Designing a minibinder against FliW

The target is FliW, a flagellar assembly factor from Eubacteriales bacteria.

Target sequence: MVIQTTRFGEIEVDEKKIIEFEKGIPGIEELKRFIFLTPKESYPIFFLQSIDEKDIALPVVNPYDFKADYNPKVKESVFKEIEIESDEDILVLNVAVVPKDLKKMTVNLAAPILINIKKFKAKQVILDDKQYSIREPMYNMLVSLIQQGGKDDAGAVTQEG

Starting binder, 63 residues: NNFPDDPDGEFVDLRAFLMLKAEILIKEIRKIEEDEDEDEDDEEKRERKRRLESQLRRVLKRL

Folding the sequences together gives this model.
């Protein structure tokens, strides 16, 4: 199918890879269907683009690109809800805020999005333990990743925009 | 939820980010070129330069 997006123009979508948030995403609960976009030019910033609202594309990052020891304690009931059967089914993404003053960019480590990459079911999980910041600074780590010049297409399991 | 409260600040200023990324890539390419004048054939260095140049072209095309 083809959809229109404010940020990426017209994109072709594989309907089999549409990610479903049964209960939506906190703050935009009415939006339940998303596609994962990994534009090479904006690496390490990726996007969860709403299928149903062209103006909504959440900027997301792979937290393990920035923090190799990231270890969110997620309840078993969440894995059941999104039908995870093995660890290799799990993609973890965290929402980023990338303002005009780029030195103030942050990532929400306290509320990871878990995506089942076999079933294409997802949930944003609010962690109970207060171990991780909702506004973790990420500018220096992002600059470092770009300077390394490596993986501008790493880890993509869905459609590129 | 963690959406920005500033209506002028949007979730992502992609143009500002791409301009930063281009600047970083240009600086990294220049560092490699300066080291080439020191005269060693290093296949890893040449491969890294090509990769950075490809990344820069993609960024500039989007700008």
């Amino acid at each position: 199918m083809v959809i229109q997006t404010t940020r990426f123009g017209e994109i072709e979508v594989d309907e089999k890879k549409i990610i479903e948030f049964e209960k939506g995403i906190p703050g935009i609960e009415e939006l339940k269907r998303f596609i994962f976009l990994t534009p090479k030019e904006s690496y390490p910033i990726f996007f969860l683009q709403s299928i149903d609202e062209k103006d909504i594309a959440l900027p997301v990052v792979n937290p393990y690109d920035f923090k190799a020891d990231y270890n969110p304690k997620v309840k078993e009931s969440v894995f059941k809800e999104i039908e995870i059967e093995s660890d290799e089914d799990i993609l973890v993404l965290n929402v980023a805020v990338v303002p005009k003053d780029l030195k103030k960019m942050t990532v929400n480590l306290a509320a990871p999005i878990l995506i089942n990459i076999k079933k294409f079911k997802a949930k944003q999980v609010i962690l109970d333990d207060k171990q991780y910041s909702i506004r973790e600074p990420m500018y220096n780590m992002l600059v470092s990743l770009i300077q390394q010049g490596g993986k501008d297409d790493a880890g993509a399991v869905t459609q590129e925009g | 939820n963690n959406f920005p409260d500033d209506p002028d600040g949007e979730f992502v200023d992609l143009r500002a980010f791409l301009m930063l990324k281009a600047e970083i890539l240009i600086k990294e390419i220049r560092k490699i070129e300066e080291d080439e004048d020191e005269d060693e054939d290093d296949e890893e260095k040449r491969e890294r330069k090509r990769r950075l140049e490809s990344q820069l072209r993609r960024v500039l095309k989007r700008l």

The site on FliW includes a charged patch at Lys40 and Glu41, a largely nonpolar surface around Ile45, Phe47, Pro59 and the Val97 to Leu102 loop, and a helix bearing Tyr139, Ile146 and Gln147. Arg7 and Pro26 sit in loops. The binder meets this site with an N-terminal loop and two helices.

All structures and binding effects here are predicted by computer, not measured in a laboratory. Each step mutates the running best, initially the starting binder, and is compared with it.

1. What do R58K, V59F and R62Y do in the second helix? The design ranks far worse, with no reliable pose. Binder Arg58 and Arg62 originally form salt bridges with target Asp152 and Glu41, respectively, and binder Val59 touches that glutamate. Losing the charge at 62 while adding bulky rings may disrupt this polar patch.

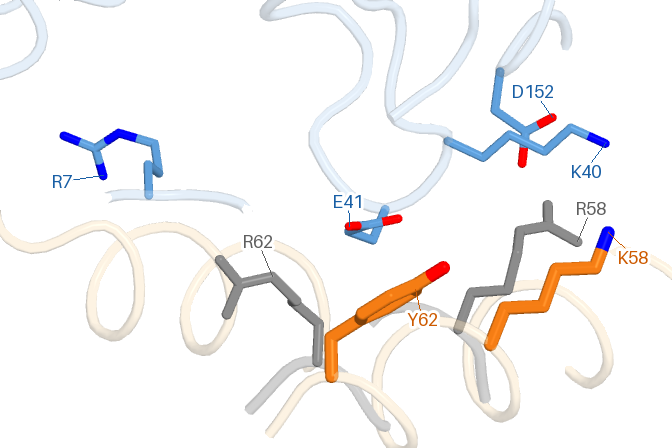
R62Y and R58K laid onto the earlier pose near target Lys40, Glu41 and Asp152, with old side chains gray, new ones orange and target residues blue. Only one of the repeated predictions is pictured each time, with dashes for its possible hydrogen bonds; the text goes by what most predictions agree on, which may be fewer bonds.

2. How do F3Y, L25Y and R62K fare? They are predicted to bind worse. The binder's loop ring at 3 moves from target Gly27 to Ile56 and Leu58, while binder Tyr25 keeps leucine's contact with target Ile146. Binder Lys62 loses arginine's salt bridge to target Glu41 and hydrogen bond to the Arg7 backbone, so charge alone seems a poor substitute.

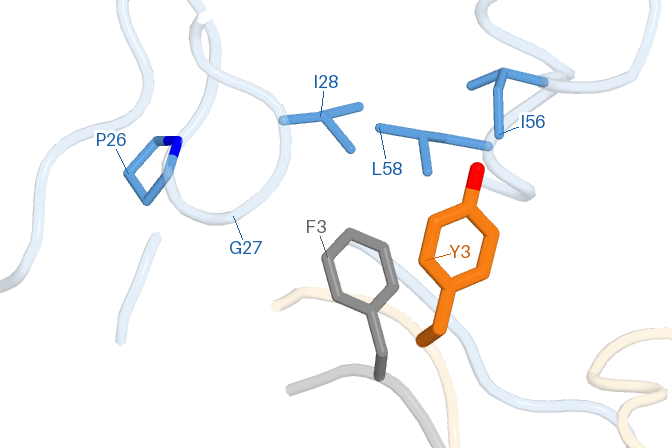
F3Y near target Gly27, Ile56 and Leu58.

3. What follows from A16K, L20I and R58N? The modelled interaction gets much weaker. In the first helix, binder Lys16 trades alanine's contact with target Leu102 for a hydrogen bond to the Lys100 backbone, and Ile20 still meets target Leu102. Binder Asn58 loses the salt bridge and only grazes the target. Binder Asp13 also loses its backbone bond to target Val98, suggesting that the loop is disturbed.

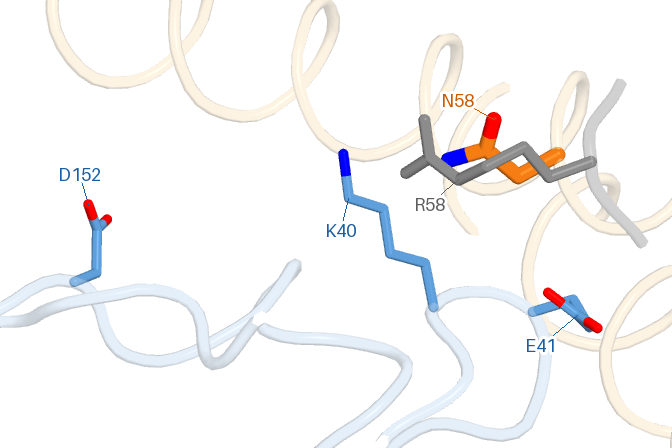
R58N near target Lys40, Glu41 and Asp152.

4. What happens with K21Q, E28R and R48A? The design comes out far behind in the prediction and cannot be placed with confidence. Binder Lys21 normally hydrogen-bonds to the backbone of target Lys40, Glu41 and Tyr43, while binder Glu28 and Arg48 engage target Gln147. Glutamine, shorter and neutral, probably cannot match lysine's ammonium group among backbone carbonyls.

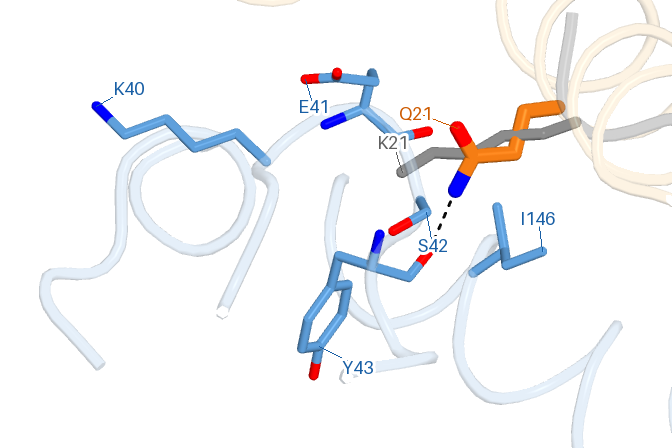
K21Q near target Lys40, Glu41 and Tyr43.

5. What about N2L, F17W and I24R? The variant ranks far worse, and its pose is uncertain. Binder Asn2 has no steady contact at this stage, but Phe17 lies against target Ile45 and Leu142, and binder Ile24 against target Val143 and Ile146. A larger ring and a charged side chain may fit these nonpolar surfaces poorly.

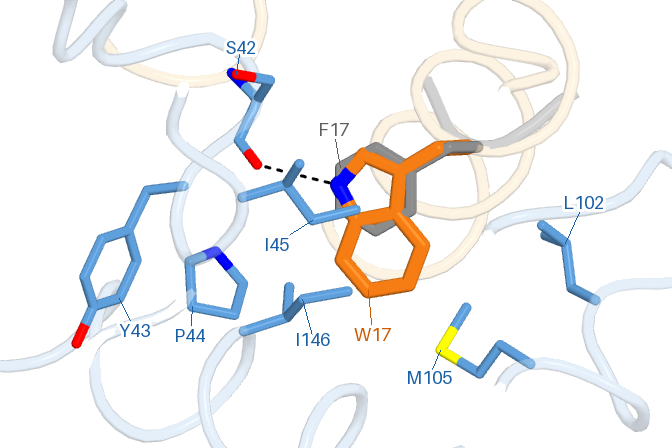
F17W near target Ser42, Ile45 and Ile146.

6. Where do N1Q, L14Y, L20F and D41S lead? The design is predicted to bind better and becomes the running best. Binder Tyr14 keeps leucine's contact with target Arg7 and adds Ser42 and Phe47. Binder Phe20 keeps target Leu102 and adds Tyr139. Binder Gln1 gives up target Pro26, and position 41 has no steady contact before or after. Wider coverage by the first helix is a plausible explanation, though no mutation is tested alone.

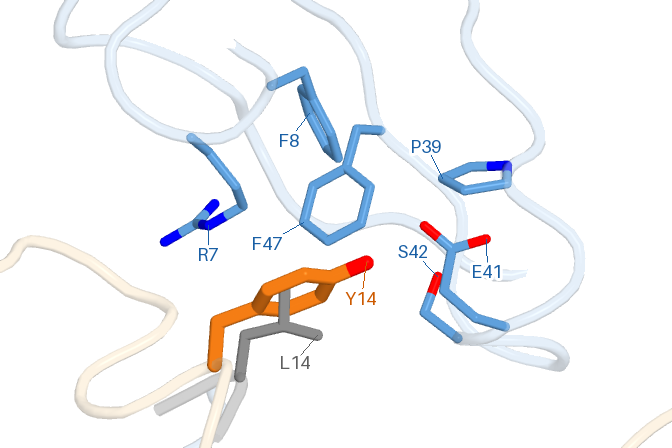
L14Y near target Arg7, Ser42 and Phe47.

7. How do E10K, A16L, L18A and K21Y compare? They rank far worse, leaving no trustworthy pose. In the running best, binder Glu10 rests on target Pro59 and bonds backbone to backbone with Val98. Binder Ala16 grazes target Leu102, and binder Leu18 touches target Glu41. Tyrosine at 21 probably cannot reproduce lysine's hydrogen bonds, but the other mutations may contribute.

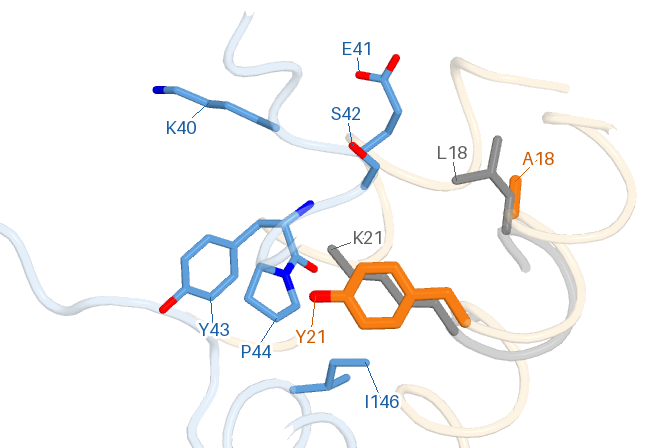
K21Y and L18A laid onto the earlier pose near target Lys40, Glu41 and Tyr43.

8. What is the effect of P4M, F20Q, L25P and R51A? Predicted binding is much worse, and no clear pose emerges. Binder Pro4 only brushes the target, but the mutations also remove the ring lying on target Leu102 and Tyr139 and the arginine bonded to the target's Gln148 backbone. Proline at 25 may additionally distort the first helix where it meets target Ile146.

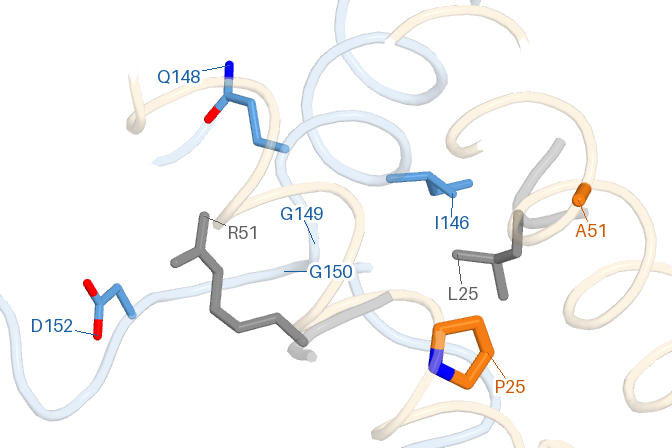
R51A and L25P laid onto the earlier pose near target Ile146, Gln148 and Gly149.

9. What comes of Y14E, F17I and R51Y? The design falls far behind in the prediction, without a dependable pose. The binder loses both rings beside target Ser42, Phe47 and Ile45, along with the arginine that reaches the target's Gln148 backbone. Glutamate and isoleucine probably cannot cover the surface those rings occupy.

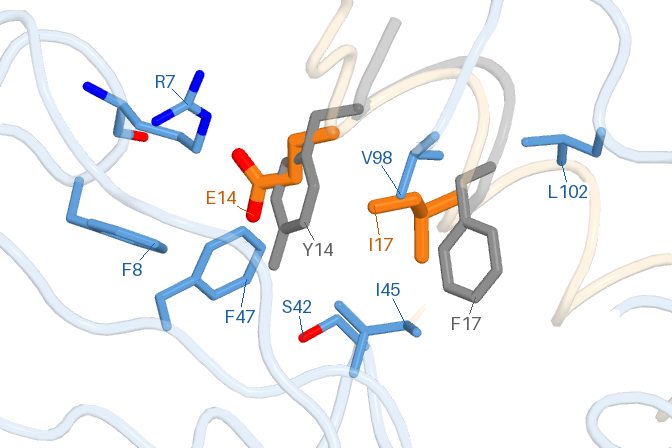
F17I and Y14E near target Arg7, Ile45 and Phe47.

10. And N2T, I24H and L25Y? The modelled interaction is much weaker, and the placement is unresolved. In the running best, binder Asn2 hydrogen-bonds to target Gln124 and the Pro26 backbone, which shorter threonine may not reach. Binder Ile24 and Leu25 both meet target Ile146, an aliphatic surface that may be less suited to polar rings.

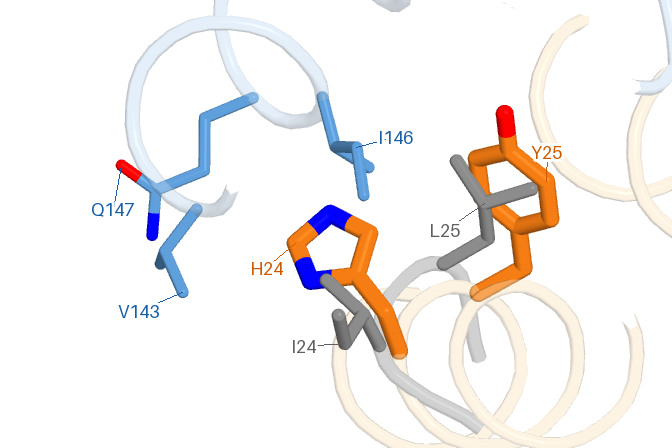
I24H and L25Y near target Val143, Ile146 and Gln147.

11. How does the binder respond to F11V, F17L and L18N? It ranks far worse, with no convincing pose. Binder Phe11 normally nestles among target Arg7, Ile45, Phe47, Pro59 and Val98, and binder Phe17 shares target Ile45. Shrinking both rings together may leave this surface underfilled, while position 18 loses the leucine that lies against target Glu41.

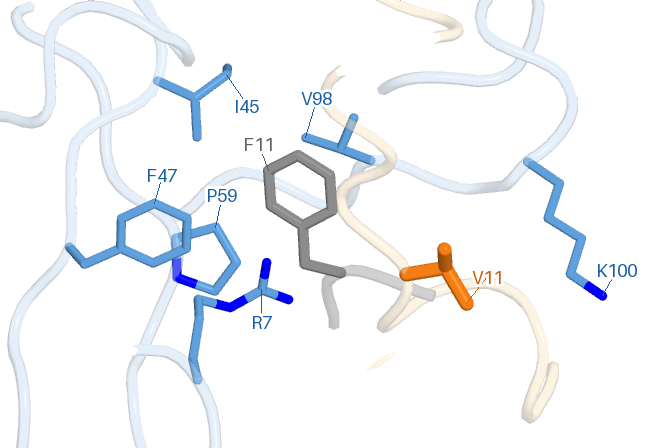
F11V near target Ile45, Phe47, Pro59 and Val98.

12. What do P4D, E10P, F11N and R58I change? The design ranks about the same, so the running best stays. Binder Asp4 and Pro10 have no steady contacts, Asn11 keeps little of phenylalanine's packing, and the loop's backbone bonds to target Val98 disappear. However, binder Ile58 removes a positive charge beside target Lys40 and touches both it and Glu41, while binder Tyr14 gains a hydrogen bond to that glutamate. These gains may offset the losses.

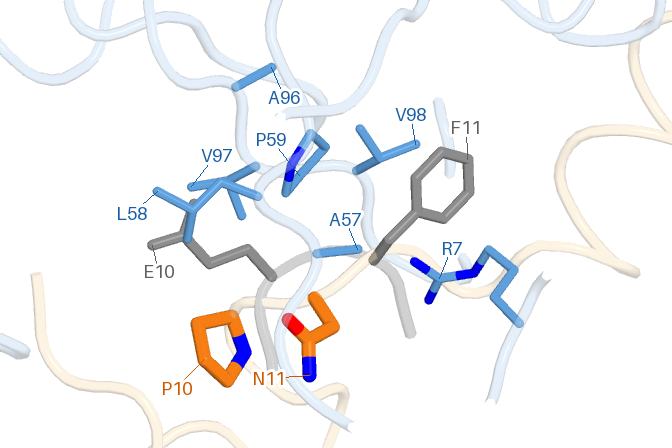
F11N and E10P near target Arg7, Pro59 and Val98.

13. What results from Y14V, E28Y and V59H? The variant is predicted to bind much worse, and its position is in doubt. Valine at 14 is probably too short to span target Arg7, Ser42 and Phe47 as tyrosine does. The new rings at 28 and 59 may also crowd target Gln147 and Glu41, respectively.

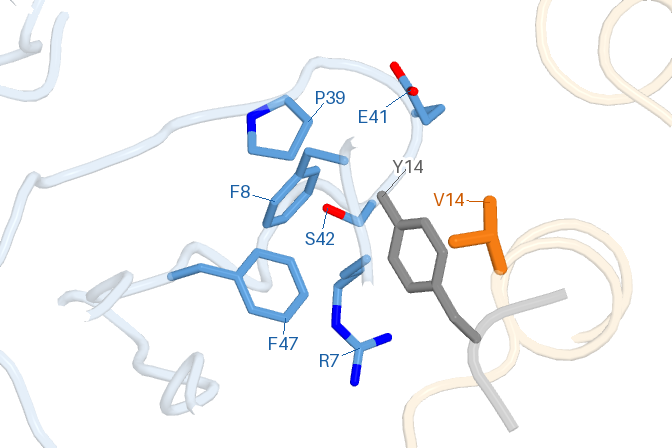
Y14V near target Arg7, Ser42 and Phe47.

14. How do E10M, L18H and L25G perform? They come out far behind in the prediction, giving no firm pose. The original residues touch target Pro59, Glu41 and Ile146, respectively. Glycine at 25 removes a packing side chain and may loosen the helix. The contacts do not reveal what methionine and histidine contribute.

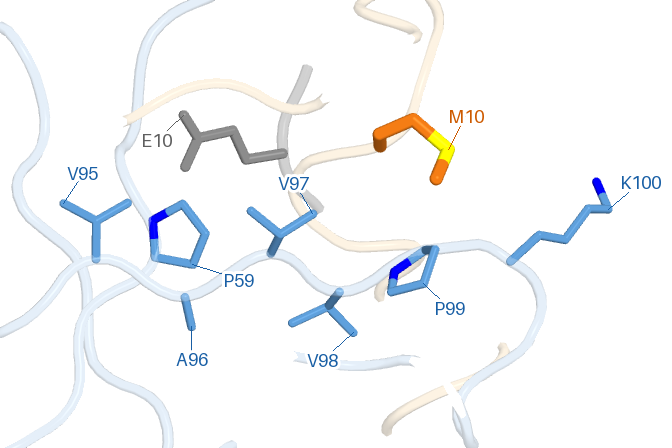
E10M laid onto the earlier pose near target Pro59, Val97 and Val98.

15. What do P4N, E10A and R58I bring? The modelled interaction gets stronger, making this the running best. Where proline only brushed target Val97, binder Asn4 hydrogen-bonds to target Gln124 and the Pro26 backbone. Binder Ala10 preserves glutamate's contacts with target Pro59 and Val98. As in step 12, binder Ile58 meets target Lys40 and Glu41, and binder Tyr14 bonds to that glutamate. Relieving charge repulsion while keeping Phe11 and the loop in place may explain the gain.

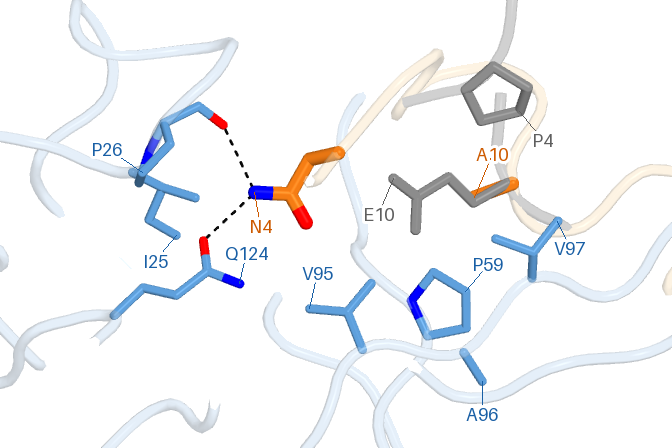
E10A and P4N near target Pro26, Pro59 and Gln124.

16. Where do N4S, A10P and F20L leave the design? It ranks better and takes over as the running best. Binder Ser4 gives up asparagine's hydrogen bonds, but Asn2 picks them up. Binder Pro10 keeps alanine's contacts, adds target Val97 and may stiffen the loop. Binder Leu20, the starting residue restored, still reaches target Leu102 and Tyr139, so a ring seems unnecessary there.

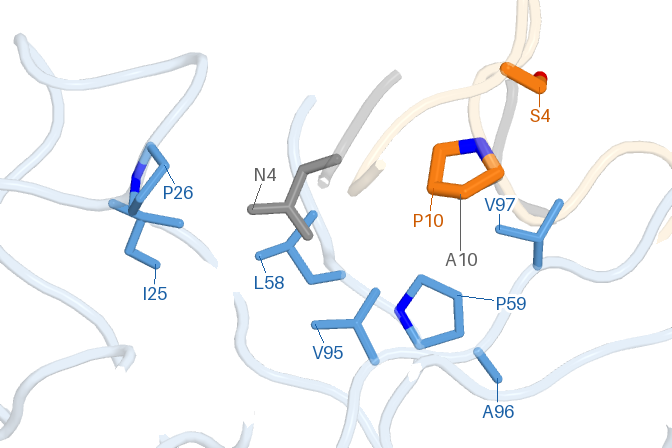
A10P and N4S near target Pro26, Pro59 and Val97.

17. What happens with N2G, S4K and L25F? The design is predicted to bind worse. Binder Gly2 loses asparagine's bonds to target Pro26 and Gln124, while binder Lys4 meets target Ile56 instead of grazing Val97. Binder Phe25 keeps leucine's contact with target Ile146. Binder Phe3 also leaves target Gly27, suggesting that the N-terminal loop has lost an anchor.

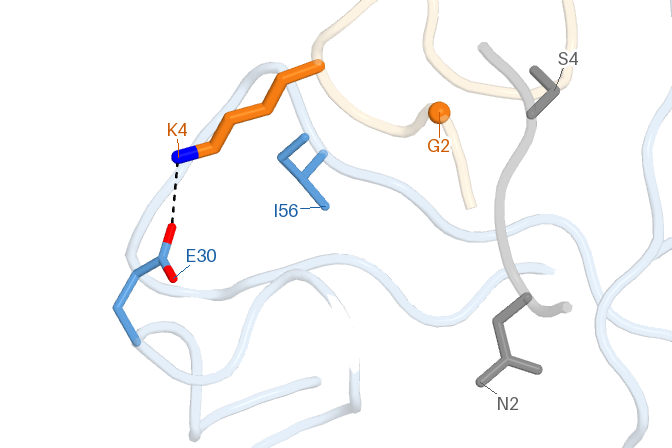
N2G and S4K, with the old binder laid onto the new pose, near target Glu30 and Ile56.

The overall best is the design from step 16, which ranks far better than the start and has a confidently predicted interface. It carries N1Q, P4S, E10P, L14Y, D41S and R58I.

Final sequence: QNFSDDPDGPFVDYRAFLMLKAEILIKEIRKIEEDEDEDESDEEKRERKRRLESQLRIVLKRL

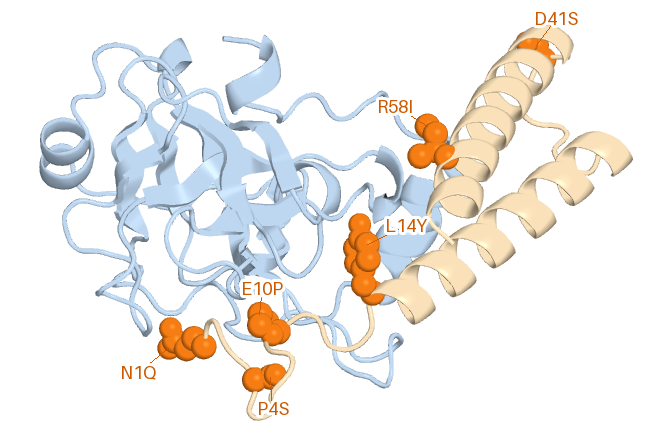
The whole final complex, with the target pale blue, the binder pale orange and side chains that differ from the start as orange spheres.

What does FliW want from a binder? Every step combines mutations, so individual preferences remain inferences. In the binder's loop, the predictions favor an asparagine at 2 or 4 that reaches target Pro26 and Gln124, proline or alanine at 10, and backbone bonds from 10 and 12 to target Val98. Binder Phe11 packs broadly, although step 12 suggests its loss can be offset.

In the first helix, they favor Tyr14 and Phe17 over the target's Phe47 and Ile45 surface, Leu18 beside target Glu41, and leucine or phenylalanine at 20 against target Leu102 and Tyr139. Binder Lys21 suits the backbone carbonyls around target Glu41, and aliphatic Ile24 and Leu25 suit target Ile146.

In the second helix, they favor arginines at 48 and 51 for the target backbone at Gln147 and Gln148, isoleucine at 58 beside target Lys40, and Val59 and Arg62 against target Glu41.

The predictions argue against replacing binder Phe17 or Lys21, shrinking Tyr14, enlarging Ala16 or Val59, putting polar side chains at 18, 20 or 24, and placing rings, proline or glycine at 25.